The target was a transcriptional coactivator p15 (PC4) C-terminal domain-containing protein from unclassified Elusimicrobiota, possibly a single domain of it: MNSTLVDKVVKNKLEEIWVSALRNNLVDIRIYFYFPNQPEPKPTKKGIWISFKHIPKLIQAFEKLIANPEALVDVELKSDKKSQLRTYSAKYDNKNLVHIRQFYLKAGEFAPGRGIAFPLDVLPRMIEALKKAAPLDGKV

The starting binder was a 114-residue nanobody: QVQLQESGGGLVQAGGSLRLSCAASGSIRNAKWVGWYRQAPGKQREFVAISAGDLILYAGSVKGRFTISRDNAKNTVYLQMNSLEPEDTAVYYCNVYISGRLYWGQGTQVTVSA

Predicted structure:
């Protein structure tokens, strides 16, 4: 697949979030995992493709969250009759997690689908990674 | 457990400078971020600057005028504020993100007179 790696964001000891510009005006945001004795991490199923046109609103949502990191944020980036693309914060145990996730209609209710989650402390680097990606719209 | 105490606030005329300090009761070497926020009267608290490893973010309103830094040996975070404007008047708070938790200081008042 033709792609341009934009940035790598450390999530933890074994995981990075890679932000890549893809053809067809998509951004891939995906967790990569380090296996023992391997110099390069491999992509995982935890990821999402987002149209470039939604990246500015995603950045805005993250900037709103960084401005008030203890508030809950829930922003619908895109929706149609059967699906919603959302970014939101949620508390789990003693951690604030930030999600980018597709929801889809199932049995009359929207249920979570593919996406990623990362701790709040990763958010500053995600903002910068997305700001690096935004100007590449139409250039891959 | 980390306790934070800001100092260095005060009254200053427009165009002037102040340096804020934020002393931490324990090591901040492993903080995932250190930051400054501010709250003006009648307004919500807003972010001013965050240092996360080698990445530094500034609010647009202070970029080029304010500089965040830290000294891990002294467990202290700094905010150098230059070219101050009356709109910078606020209570300034430091925070640190350590071990999955945010810790906040008590705040220091900065007042910029015309």
């Amino acid at each position: 697949m033709n792609s341009t790696l934009v940035d790598k964001v450390v999530k933890n000891k074994l995981e990075e979030i890679w932000v890549s510009a893809l053809r067809n005006n998509l951004v891939d945001i995906r967790i990569y995992f380090y296996f023992p004795n391997q110099p390069e991490p491999k992509p995982t199923k935890k990821g999402i493709w987002i149209s470039f046109k939604h990246i500015p609103k995603l950045i805005q949502a993250f900037e709103k969250l960084i401005a008030n990191p203890e508030a809950l944020v829930d922003v619908e980036l895109k929706s149609d009759k059967k699906s919603q693309l959302r970014t939101y914060s949620a508390k789990y145990d003693n951690k604030n997690l930030v999600h980018i996730r597709q929801f889809y209609l199932k049995a009359g209710e929207f249920a979570p689908g593919r996406g990623i989650a990362f701790p709040l402390d990763v958010l500053p680097r995600m903002i910068e990674a997305l700001k690096k990606a935004a100007p590449l719209d139409g250039k891959v | 457990q980390v306790q934070l105490q800001e100092s260095g606030g005060g009254l200053v005329q427009a165009g002037g400078s102040l340096r804020l300090s934020c002393a931490a009761s324990g090591s901040i070497r492993n903080a995932k971020w250190v930051g400054w926020y501010r709250q003006a009267p009648g307004k919500q608290r807003e972010f001013v600057a965050i240092s996360a490893g080698d990445l530094i973010l500034y609010a647009g309103s202070v970029k080029g005028r304010f500089t965040i830094s830290r000294d891990n040996a002294k467990n202290t975070v700094y905010l150098q504020m230059n070219s101050l404007e009356p709109e910078d008047t606020a209570v300034y708070y430091c925070n640190v993100y350590i071990s999955g938790r945010l810790y906040w200081g008590q705040g220091t008042q900065v007042t910029v007179s015309a």

Numbering is sequential along each chain and follows no antibody scheme. The site centred on two helical stretches of the target, around I66 and from L120 to E128, flanked by loop and strand residues. Binder W33, F47 and I50 lay against target I66, CDR2 covered target P124, R125 and E128, and CDR3 reached target P69, E70, L120 and D121. All structures and binding outcomes described here were computed, and none was measured in an assay.

## Variant 1: Y97N and I98L

Together, these CDR3 substitutions were predicted to strengthen binding, and the variant became the current lead. Binder Y97 had rested against target L120 and D121, whereas the smaller N97 hydrogen-bonded to D121, a natural pairing of amide and carboxylate. Position 98 had no stable contact in either form. Binder R45 also gained hydrogen bonds to target A67 and N68. The pair alone could not show which substitution was responsible.

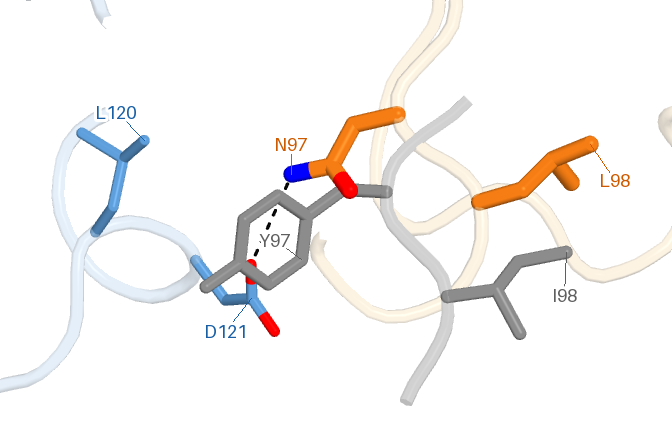
Y97N and I98L near target L120 and D121, with old side chains in gray, new ones in orange and target residues in blue. Throughout, dashed lines are the polar contacts of just the one model drawn; the text goes by what most predictions agree on, which may be fewer bonds.

## Variant 2: G100A

This CDR3 substitution was predicted to be harmful and was dropped. Binder G100 had only grazed target D121, while A100 lay against target K95 and P119 and made backbone hydrogen bonds to N96 and D121. However, binder W33 lost target D121, and binder R45 lost its new hydrogen bonds. The methyl group may have gained local contacts at the expense of the wider fit.

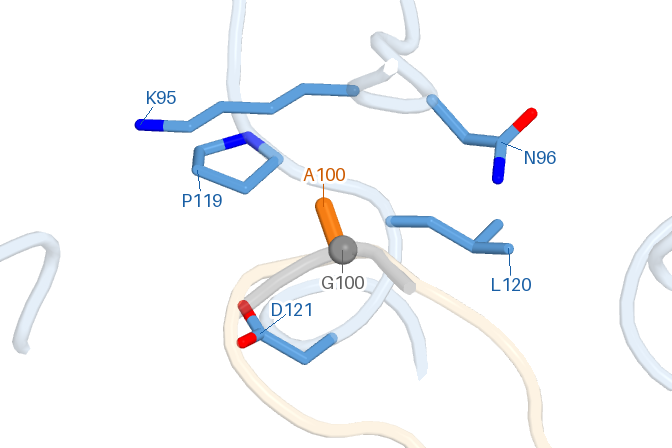
G100A near target K95, N96, P119, L120 and D121, with the old binder laid onto the new pose.

## Variant 3: A52D

With A52D in CDR2, the nanobody was predicted to bind far worse, and the lead was retained. Binder A52 had sat against target P124, with its backbone hydrogen-bonded to R125. The variant had no reliable pose. A larger, charged group was probably hard to accommodate against the proline ring, despite the nearby arginine.

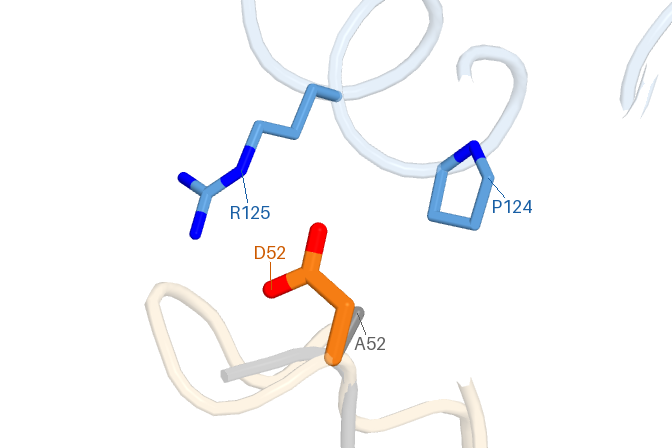
A52D laid onto the earlier pose, near target P124 and R125.

## Variant 4: G100Q and L102E

This CDR3 pair was far inferior by the score and was discarded. In the lead, binder G100 lay just within reach of target D121, and binder L102 touched target P69. The variant could not be placed with confidence. Crowding at position 100 or an acid near target E70 could each have contributed.

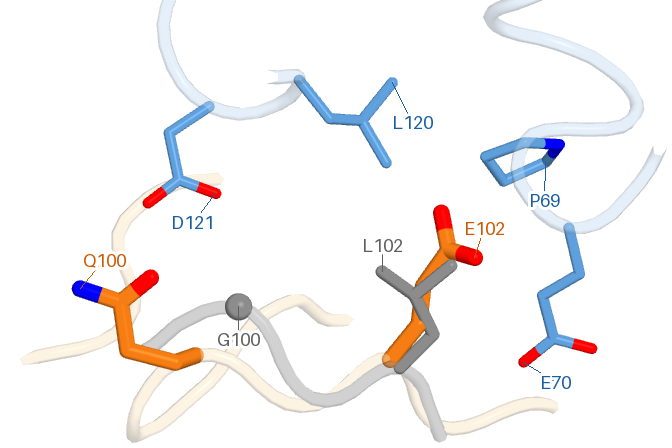
G100Q and L102E laid onto the earlier pose, near target P69, E70, L120 and D121.

## Variant 5: L57F

L57F, in CDR2, was predicted to be helpful and was carried forward. In the lead, binder L57 touched only target I127, but F57 spanned P124, I127 and E128. The broader ring plausibly covered more of this helix's nonpolar surface. Binder W33 and Y37 also gained contact with target P69, and binder N97 with target L120, although the R45 hydrogen bonds disappeared.

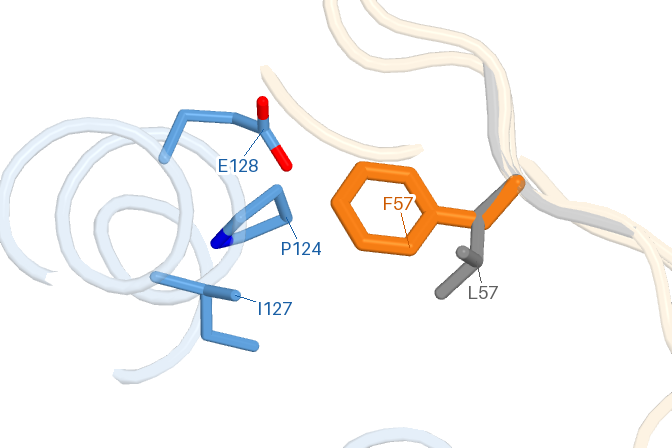
L57F near target P124, I127 and E128, with the old binder laid onto the new pose.

## Variant 6: L55W

Binding was predicted to weaken sharply with L55W, which was not kept. Binder L55, in CDR2, had lain against target R125 and E128, presumably along their aliphatic portions. No dependable pose emerged with tryptophan, suggesting that the indole fitted poorly where leucine had sat.

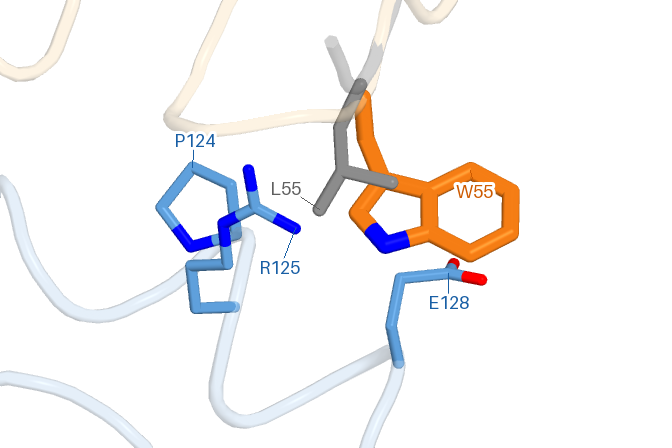
L55W laid onto the earlier pose, near target P124, R125 and E128.

## Variant 7: A52F and N97F

The double variant was predicted to bind much worse and was set aside. Binder F52 extended beyond target P124 to D121 and R125, while F97 touched target L120 and D121, as N97 had. The salt bridge from binder D54 to target R125 was lost, as were contacts of binder K32 with target D121 and binder W33 with target P69. Added bulk may have displaced these neighbours, but neither ring could be blamed individually.

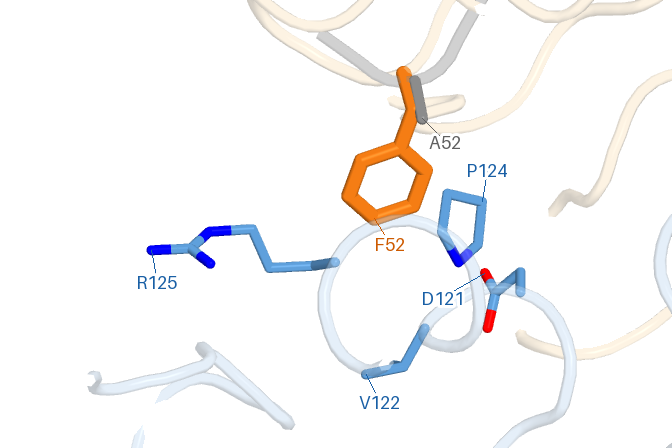
A52F near target D121, V122, P124 and R125.

## Variant 8: D54Y

D54Y was predicted to be harmless but offered no gain, so the lead stood. The salt bridge from this CDR2 position to target R125 gave way to tyrosine contacts with R125 and E128, including a hydrogen bond to E128. These apparently compensated for the lost charge pair.

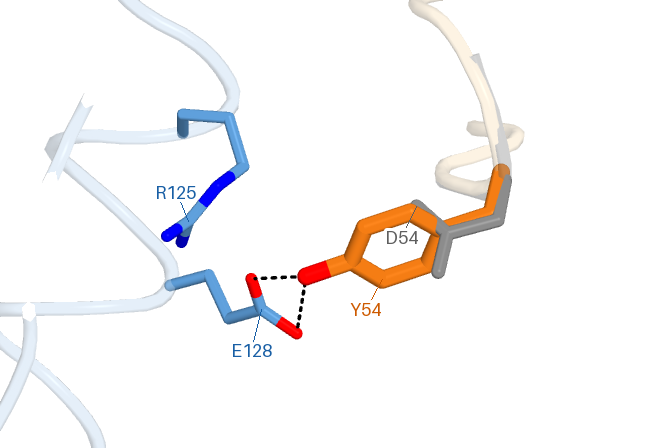
D54Y near target R125 and E128.

## Variant 9: R101A

The score was essentially unchanged by R101A, and arginine was retained. Binder R101, in CDR3, had formed a salt bridge and a hydrogen bond with target D93 and lain against N94 and K95. Alanine merely brushed the latter two. Relief of the repulsion between arginine and target K95 may have offset the lost interactions.

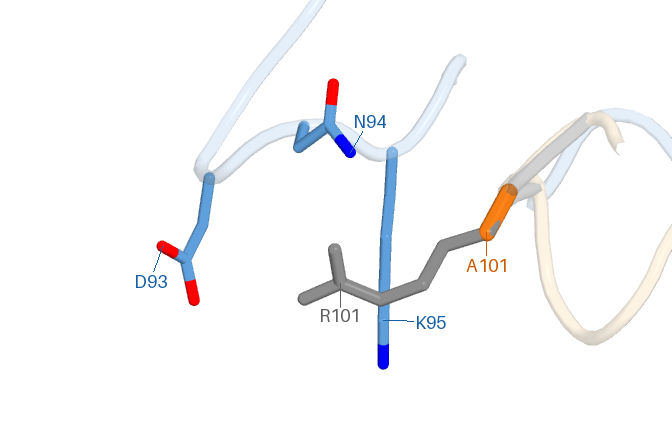
R101A near target D93, N94 and K95.

## Variant 10: L55D

This substitution was predicted to be very harmful and was rejected. The nanobody adopted a different pose, in which binder D55 met target T44 and K45 instead of R125 and E128. A short, charged side chain probably could not replace leucine's nonpolar contact and may have been repelled by target E128.

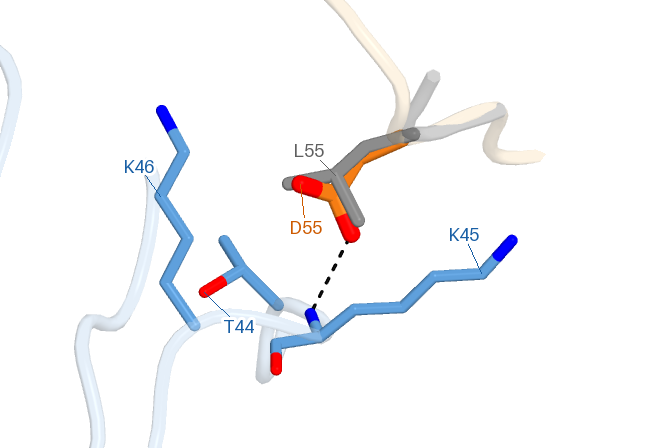
L55D near target T44, K45 and K46, with the old binder laid onto the new pose.

## Variant 11: L98I

Restoring the original isoleucine in CDR3 was superior by the score and produced a new lead. Both side chains only skimmed target D121, so the contacts did not explain the gain. The result suggested that Y97N had been the useful part of variant 1, although the background had since changed.

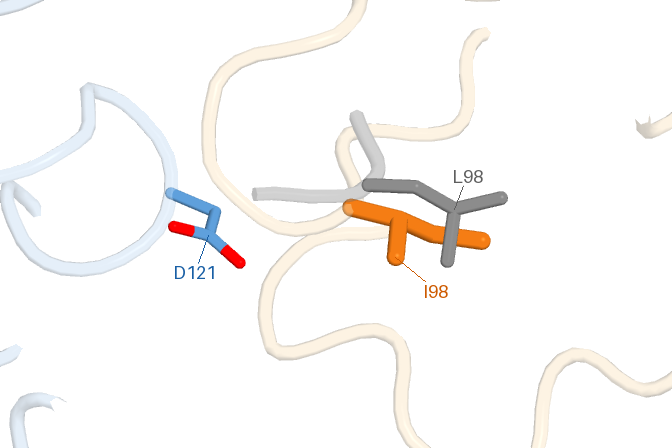
L98I near target D121.

## Variant 12: S99N

S99N left predicted binding about the same and was not adopted. Serine and asparagine at this CDR3 position both hydrogen-bonded to target D121 through the binder backbone, which probably explained the tolerance.

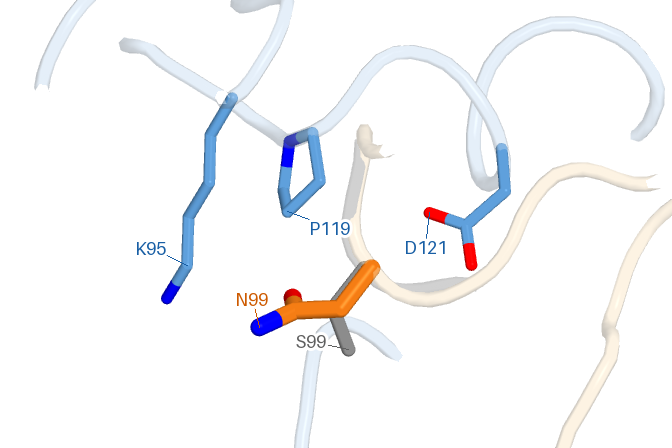
S99N near target K95, P119 and D121.

## Variant 13: Y58R

Y58R, in CDR2, was predicted to strengthen binding, and this variant took over as the current lead. Neither tyrosine nor arginine made a persistent contact with the target, leaving the improvement without a direct structural explanation.

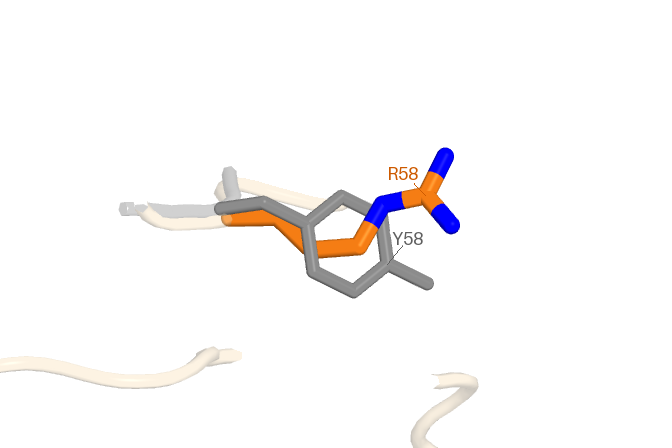
Y58R, with no target residue close enough to be drawn.

## Variant 14: K32Y and L55D

The combination was far inferior by the score and was abandoned. Binder K32, in CDR1, had hydrogen-bonded to the backbone of target K11 and touched D121, while binder L55 had covered target R125 and E128. No credible pose was obtained. Because L55D alone had been very damaging in the predictions, the effect of K32Y remained unknown.

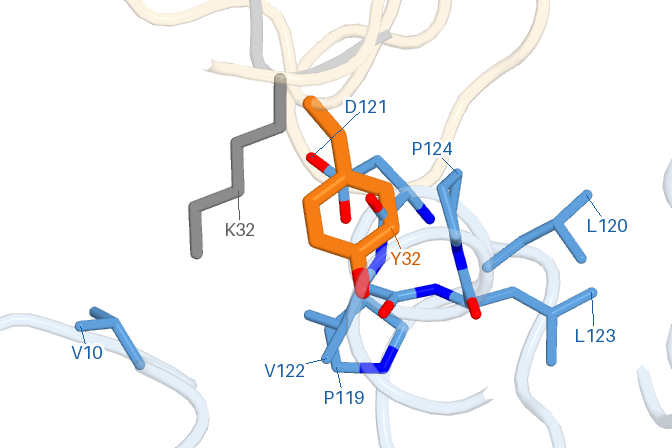
K32Y laid onto the earlier pose, near target V10 and P119 through P124.

## Variant 15: G100A

In this later background, G100A was predicted to weaken binding greatly and was again dropped. Binder G100 by now made backbone hydrogen bonds with target N96. Alanine kept them and added contacts with target K95 and P119, so no lost contact accounted for the penalty. The loop may have needed glycine's conformational freedom.

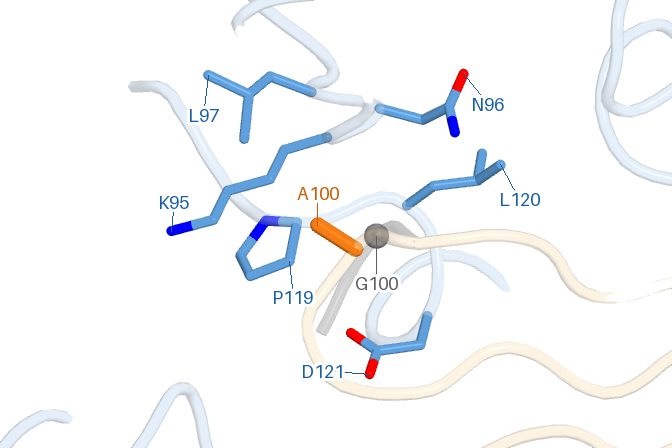
G100A near target K95, N96, L97, P119, L120 and D121.

## Variant 16: A52D and R101Q

This pair was predicted to bind far worse and was not retained. Binder A52 had contacted target P124 and R125, and binder R101 had contacted target D93 through K95, but the variant yielded no trustworthy pose. A52D was the likelier cause, since it had done the same alone and position 101 had tolerated alanine.

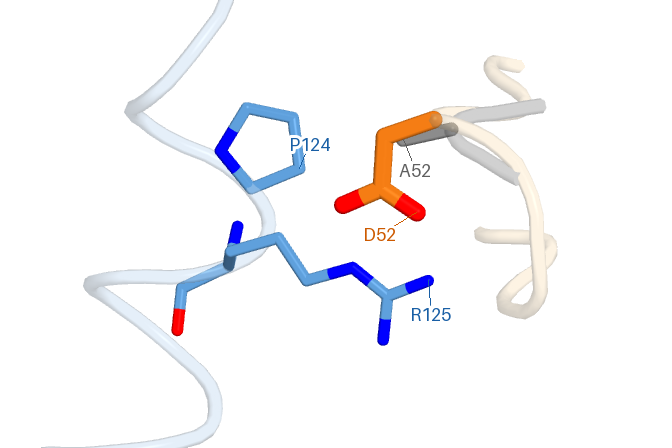
A52D laid onto the earlier pose, near target P124 and R125.

## Final design and target preferences

The best design overall was variant 13: QVQLQESGGGLVQAGGSLRLSCAASGSIRNAKWVGWYRQAPGKQREFVAISAGDLIFRAGSVKGRFTISRDNAKNTVYLQMNSLEPEDTAVYYCNVNISGRLYWGQGTQVTVSA

It carried L57F, Y58R and Y97N, had a confidently modelled interface, and was predicted to bind far better than the starting nanobody.

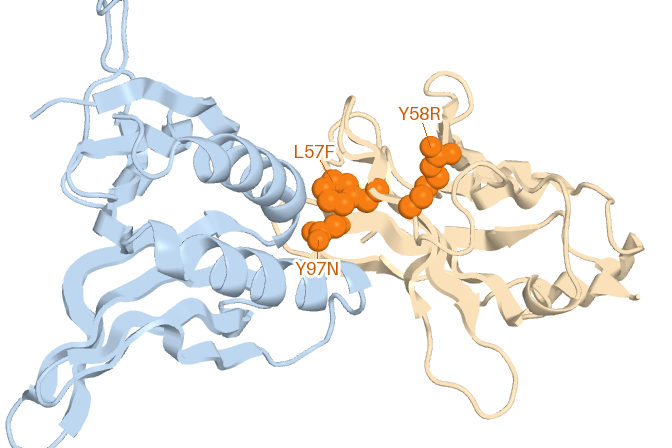
The final complex, with the target in pale blue, the binder in pale orange and side chains that differ from the start as orange spheres.

The predictions favored a largely nonpolar centre, with binder W33, Y37, F47 and I50 around target I66 and W104 beside target P69 and E70, although these binder positions were never varied. Against the target helix bearing P124, they favored a small alanine at binder position 52, leucine at 55 and an aromatic ring at 57. In CDR3, they favored asparagine at 97 beside target L120 and D121, isoleucine at 98, and glycine at 100 beside target N96. Arginine at binder position 58 was preferred for unclear reasons, while positions 54, 99 and 101 each tolerated the one replacement tested alone.

The substitutions to avoid, by these predictions, were aspartate at binder position 52, aspartate or tryptophan at 55, and even the small step to alanine at 100. The pairs A52F with N97F and G100Q with L102E were also disfavored, and extra contacts did not by themselves mean better predicted binding.